The target is the translocation protein TolB.

Target sequence: MPTLSAFQQQKKDRDQPTKTAKSAIRKIAKYDLYGYRDFDGNKQTEKGLQLEDTAIKLSGFTRGLALKKNTERRENDWITGECDIYVPSRKLIIDEKCSWDIGTHPFFEDEAEEKAIKAGYDWQMQGYMWLWDCQQAQIDFVLLPTPIDLLTSYDNMQQHIDLVEQIPQKKRITTVTINRDEEKIELIKERVEVAQKYYEELVG

Starting binder: GFSKEEKQKQLNIVKKLASGYLDRIKETDDVDESEEILNQMFGEVKDYMKVLKDNGFDVDEDEYSDLLFDAYQ

Modelled complex:
Amino acid sequence: MPTLSAFQQQKKDRDQPTKTAKSAIRKIAKYDLYGYRDFDGNKQTEKGLQLEDTAIKLSGFTRGLALKKNTERRENDWITGECDIYVPSRKLIIDEKCSWDIGTHPFFEDEAEEKAIKAGYDWQMQGYMWLWDCQQAQIDFVLLPTPIDLLTSYDNMQQHIDLVEQIPQKKRITTVTINRDEEKIELIKERVEVAQKYYEELVG
Amino acid sequence: GFSKEEKQKQLNIVKKLASGYLDRIKETDDVDESEEILNQMFGEVKDYMKVLKDNGFDVDEDEYSDLLFDAYQ
Repeated sequence: MPTLSAFQQQKKDRDQPTKTAKSAIRKIAKYDLYGYRDFDGNKQTEKGLQLEDTAIKLSGFTRGLALKKNTERRENDWITGECDIYVPSRKLIIDEKCSWDIGTHPFFEDEAEEKAIKAGYDWQMQGYMWLWDCQQAQIDFVLLPTPIDLLTSYDNMQQHIDLVEQIPQKKRITTVTINRDEEKIELIKERVEVAQKYYEELVG
Repeated sequence: GFSKEEKQKQLNIVKKLASGYLDRIKETDDVDESEEILNQMFGEVKDYMKVLKDNGFDVDEDEYSDLLFDAYQ
């Protein structure tokens, strides 16, 4: 029901979803009740989709691994998810986050860690580690030249292509490691129950 | 150092060395098998680069890595 990302909040009133989570739950309820869903794609998401295979191959290449896209969806009583990469021999989740351009890419580990936390990717990884029974997940921030069809005359070609192409490919990835945290997983369960109660109140 | 022609010859040799491994990776759906094949490829390329370095050839490892990735994808 609620997506993993609907959890990423707190705390003022633990019996209520956050403002952001309420908004997401209301969109779900509107679709379930009345059949309407907003289109909410953007160019950054489209870049990630178009370049997914390249990003996975590069993430594998830099590790000395031949990584493959995971296509299995898993669920339990609380959450559902489809991780980008599952490496069975290492019991490891790897997630791909394609950077928009050289300006937004976190080249340094501390910047990448901060970005992951602010975006809630650490919570997303807890869900994947729970579903795939892993003790560790890694987030790869990957910088690749942007496909021309995603760019307009307003976009800076140096930031999207020329400067990116000058970087050795193995240096275009910054990796953040996140360890499984059972306390966070228990909090996910609590937040799902809160979200489910709110959803039920909406749909009556 | 070595001439531009000799450098390009050495890059072509590495590319040929890798091509057989890359073809084998494409033929398997097993991630663990692909991992072993890739490790074998990197090991052989690393050994070849050591021979080049021992003979005074200036090896830019980033250039060889980019070449291999371009061939892999």

Every structure and outcome here is a model's prediction, plausible but untested by experiment.

## Design 1

Does swapping L to F at binder position 68 improve recognition of the target? No, predicted recognition worsens sharply. The leucine, in the binder's third helix, rests against target F61, whereas the variant has no reliable placement. Perhaps a rigid ring fits this space poorly. The starting binder remains the running best.

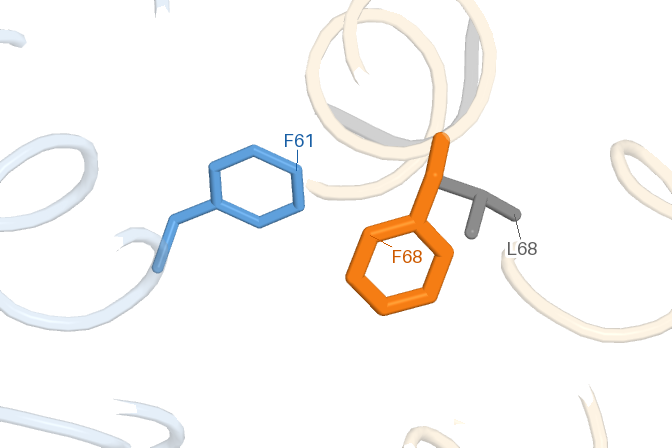
L to F at position 68, with the old side chain gray, the new one orange and target F61 blue. The close-ups each come from a single predicted structure, whose polar contacts are dashed; the text counts only contacts that most of the models share.

## Design 2

What consequence do L to M at position 38 and L to H at position 68 have for binding? It is predicted to become much weaker. Binder L38, in the second helix, lay against target G64 and L65, and binder L68 against target F61. With a flexible methionine and a polar histidine, no convincing complex emerges. Either swap could be responsible, and neither is kept.

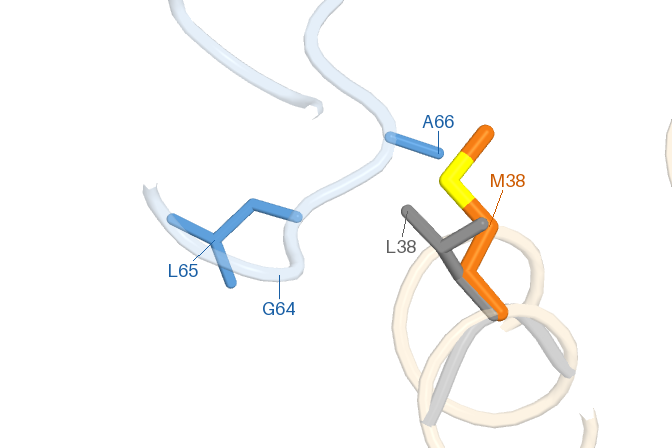
L to M at position 38, overlaid on the earlier pose, with target G64, L65 and A66.

## Design 3

Does the variant with A to L at position 71 lose affinity? No, it gains predicted affinity and becomes the running best. Neither residue makes lasting contact with the target, so contacts do not explain the gain. Leucine might help steady the third helix.

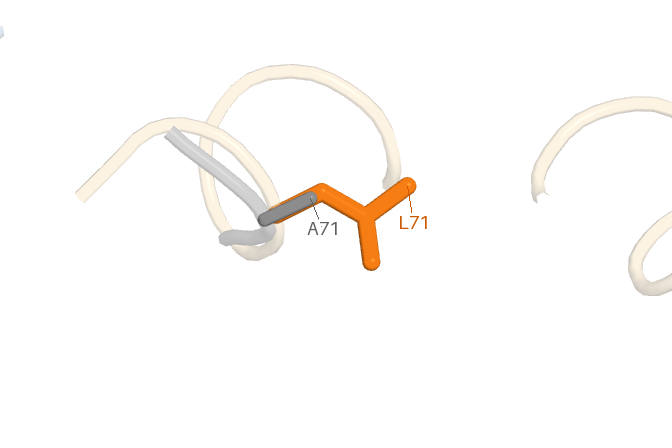
A to L at position 71, with no target residue near enough to draw.

## Design 4

Can you tell whether L to F at position 68 damages the interface now that binder L71 is present? Yes, predicted binding suffers greatly, and the swap is dropped. The phenylalanine does meet target F61, as leucine did, and the backbone of binder D66 gains a hydrogen bond to target Q169. These contacts leave the loss unexplained.

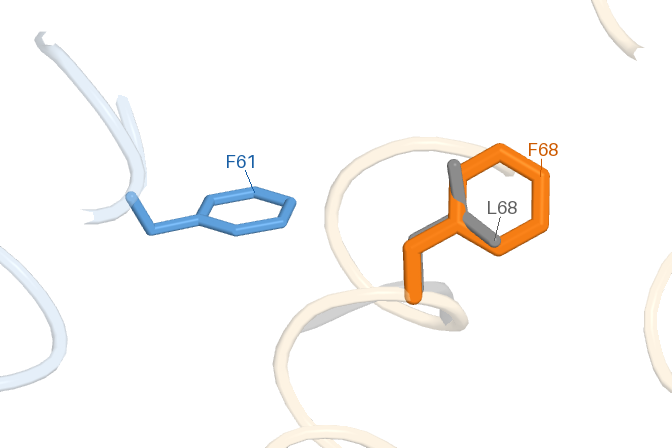
L to F at position 68, beside target F61.

## Design 5

Do D to N at position 66 and F to Y at position 69 improve recognition? No, modelled recognition is far worse, with no dependable pose, so both are discarded. In the third helix, D66 touched target P168 and hydrogen-bonded to the backbone of Q169, while binder F69 nestled among target K57, L58, F61 and Q169. Removing the charge or crowding in a hydroxyl could each be costly.

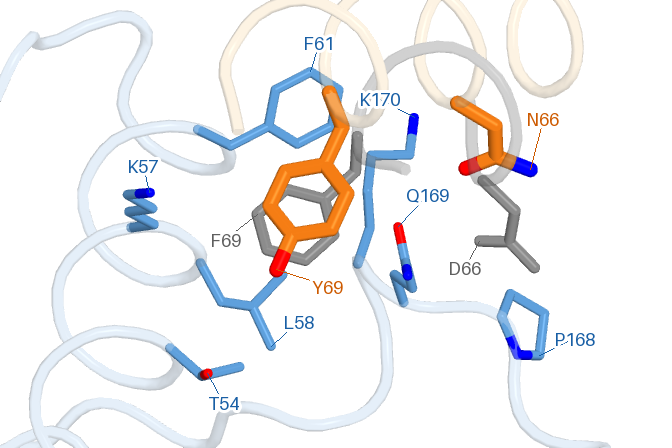
D to N at position 66 and F to Y at position 69, near target K57, L58, F61, P168 and Q169.

## Design 6

What does S to V at position 65 do to binding? Predicted binding becomes weaker, and serine stays. This third-helix serine sat against target K170; valine gives that up and only grazes target F61. A branched, nonpolar side chain may suit the lysine's surroundings less well.

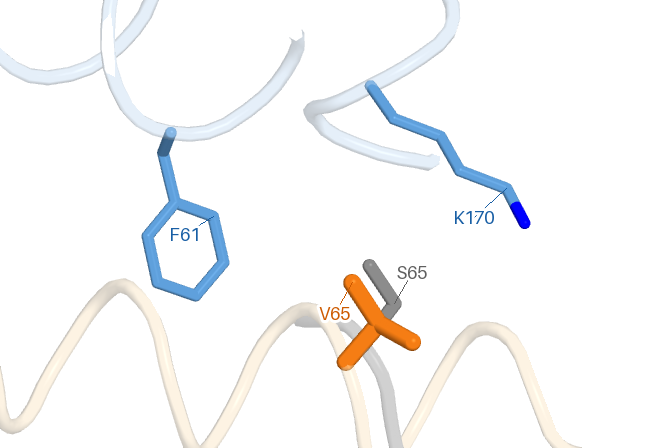
S to V at position 65, with target F61 and K170.

## Design 7

Does the variant with F to Y at position 2 and D to N at position 70 lose affinity? No, its computed affinity rises, and both swaps join the running best. Position 2, in a loop, has no stable target contact either way. In the third helix, N70 hydrogen-bonds to target Q169 as aspartate did, so that bond apparently needs no charge. The contacts do not reveal which swap helps.

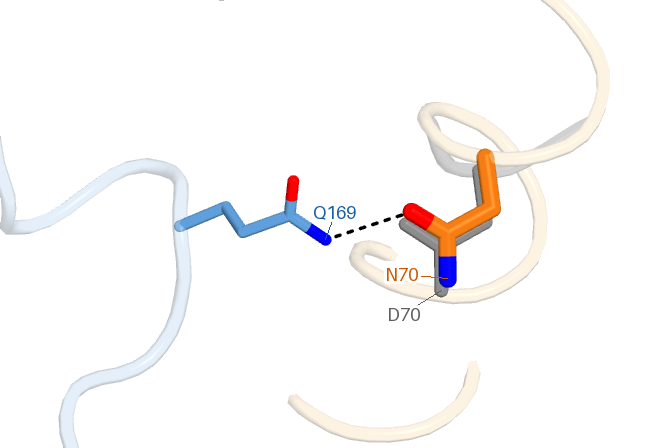
D to N at position 70, beside target Q169.

## Design 8

Would you say that F to S at position 69 damages the interface? Yes, binding is expected to suffer badly, and phenylalanine stays. Its ring spanned target K57, L58, F61 and Q169; with serine, the binder cannot be placed with confidence. A small polar group probably leaves this nonpolar patch uncovered.

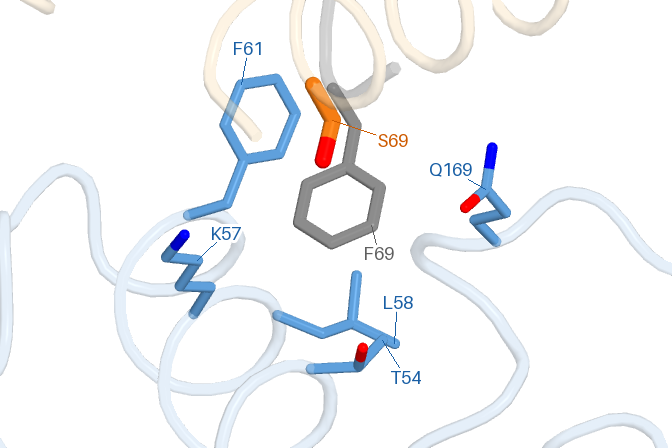
F to S at position 69, overlaid on the earlier pose, near target K57, L58, F61 and Q169.

## Design 9

Do T to D at position 28 and S to M at position 65 confer better recognition? No, predicted recognition falls steeply, and neither is kept. Before and after, loop position 28 only brushes target K68, and position 65 brushes target F61 and K170. Elsewhere, binder V31 leaves target V87, binder S34 loses its hydrogen bond to the target A66 backbone, and binder D32 trades a salt bridge with target R90 for a hydrogen bond to S89. These losses may explain the decline, but cannot be assigned to either swap.

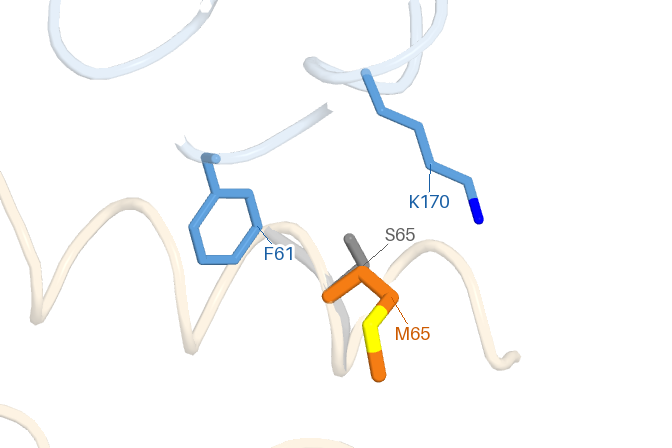
S to M at position 65, with target F61 and K170.

## Design 10

What consequence does D to A at position 66 have? Modelled binding becomes far weaker, so aspartate stays. Alanine's side chain cannot hydrogen-bond to the backbone of target Q169 and hardly reaches that residue. Binder D62 also loses its salt bridge with target K171, suggesting that the aspartate at 66 holds this stretch of helix in place.

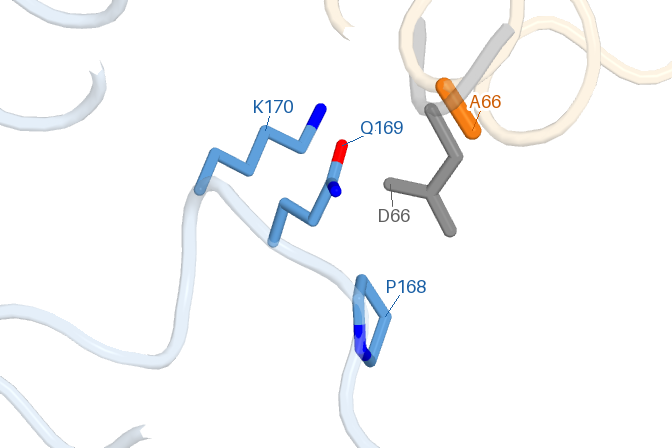
D to A at position 66, with target P168, Q169 and K170.

## Design 11

Does the variant with D to L at position 62 and F to K at position 69 lose affinity? Yes, much predicted affinity is lost, no trustworthy pose remains, and both swaps are dropped. Leucine cannot reproduce the salt bridge from third-helix D62 to target K171. Lysine brings a positive charge where the ring lay against target K57, L58 and F61. Either change might be enough.

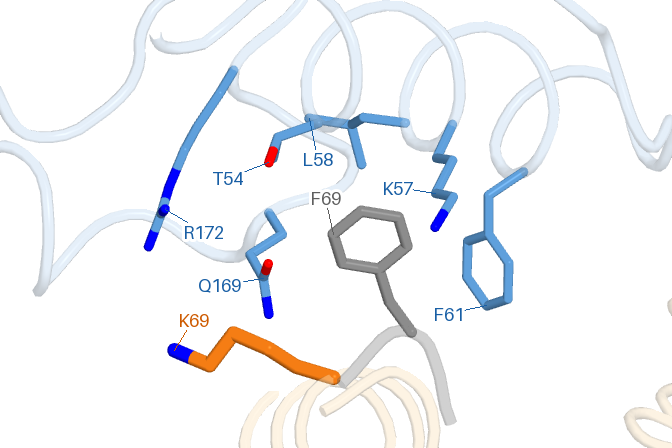
F to K at position 69, overlaid on the earlier pose, near target K57, L58, F61 and Q169.

## Design 12

Can you tell whether D to G at position 32 and D to I at position 62 harm the interface? Yes, computed binding suffers severely, and the binder's placement becomes uncertain. The aspartates formed salt bridges with target R90 and K171, respectively, which neither replacement can make. Glycine may also loosen the second helix. The running best stands.

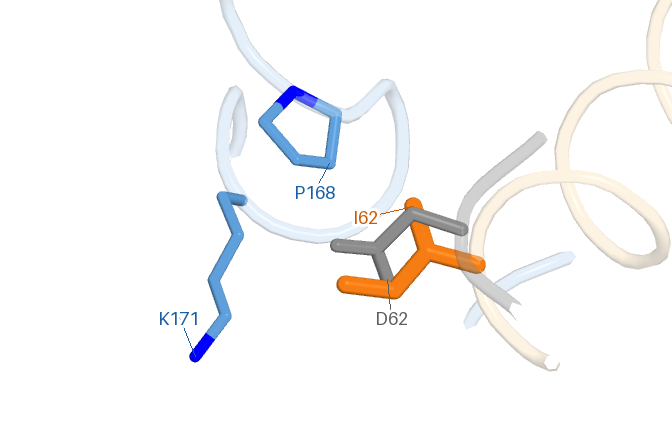
D to I at position 62, with target P168 and K171.

## Design 13

Do I to H at position 25 and D to G at position 66 improve recognition? No, it is predicted to worsen greatly, with no credible pose, and neither is kept. In the first helix, I25 only skimmed target A66, whereas binder D66 bonded to the target Q169 backbone. The earlier alanine result makes position 66 the likelier cause, though histidine may contribute.

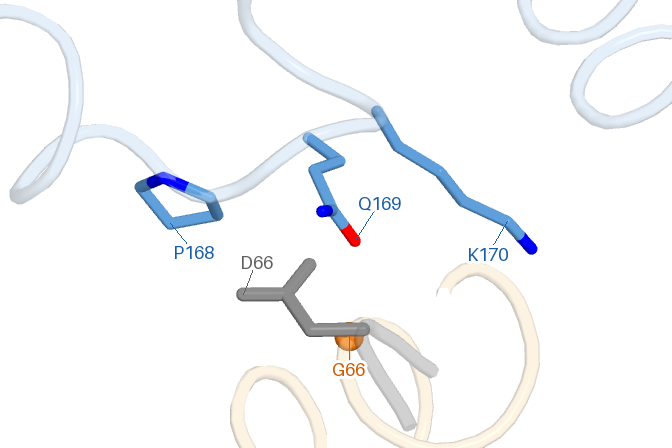
D to G at position 66, with target P168, Q169 and K170.

## Design 14

What does L to F at position 38 do to binding? Predicted binding becomes much stronger, making this the running best. The ring keeps leucine's contacts with target G64 and L65 and also reaches F61, while binder D32 gains a hydrogen bond to target S89. The larger aromatic side chain probably covers this nonpolar surface more fully.

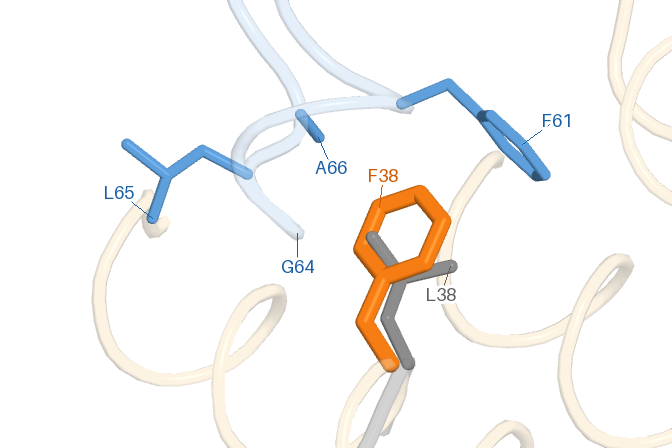
L to F at position 38, with target F61, G64, L65 and A66.

## Design 15

Does the variant with V to D at position 31 and F to L at position 38 lose affinity? Yes, predicted affinity drops sharply, and both are rejected. Second-helix V31 lay against target L65 and V87, but aspartate finds no lasting partner. The binder shifts, setting its L38 against target F61 and A66. Binder D32 leaves target S89 and R90, and binder D32 and E35 replace D29 in pairing with target K68. Adding charge at a nonpolar contact may compound the loss of the ring.

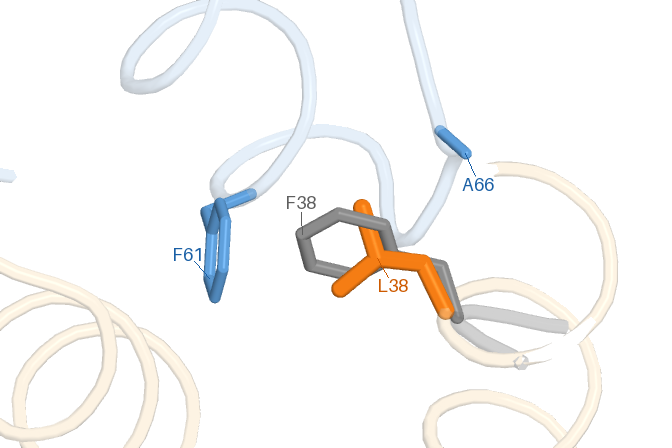
F to L at position 38, with the old binder overlaid on the new pose, beside target F61 and A66.

## Design 16

Would you say that F to L at position 38 and Q to E at position 73 damage the interface? Yes, modelled binding suffers heavily, and the running best stands. The binder's terminal E73 hydrogen-bonds to target T54, which glutamine only grazed. However, leucine loses the ring's contact with target F61, and binder D32 loses its bond to target S89. Given design 14, removing the ring is the likely cause.

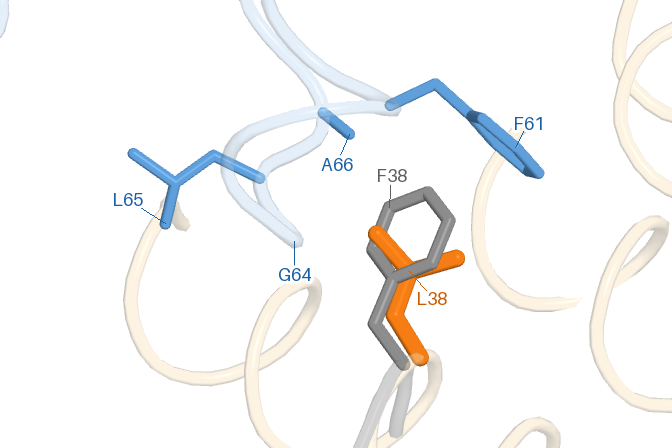
F to L at position 38, with target F61, G64, L65 and A66.

## What the target wants

The overall best is design 14, predicted to bind far better than the start. It carries F to Y at position 2, L to F at position 38, D to N at position 70 and A to L at position 71.

Final binder: GYSKEEKQKQLNIVKKLASGYLDRIKETDDVDESEEIFNQMFGEVKDYMKVLKDNGFDVDEDEYSDLLFNLYQ

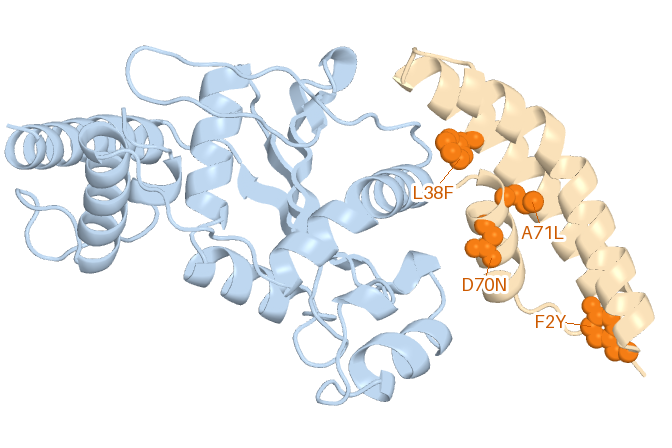
The final complex, with the target pale blue, the binder pale orange and side chains changed from the start as orange spheres.

The predictions favor a nonpolar cluster of binder F38, F42, L68, F69 and Y72 around target F61. Size matters by position: phenylalanine beats leucine at 38, while the reverse holds at 68. Nearby, binder V31 covers target L65 and V87.

Around this core, they favor acidic binder residues facing basic ones on the target: D29 with K68, D32 and E35 with R90, and D62 with K171, although none was swapped alone. They also favor aspartate at 66 for the target Q169 backbone, a small serine at 65, leucine at 71, and binder Y2 and N70 as a pair.

They argue against polar or charged replacements at 69, larger nonpolar residues at 65, and removing the aspartates that border the core.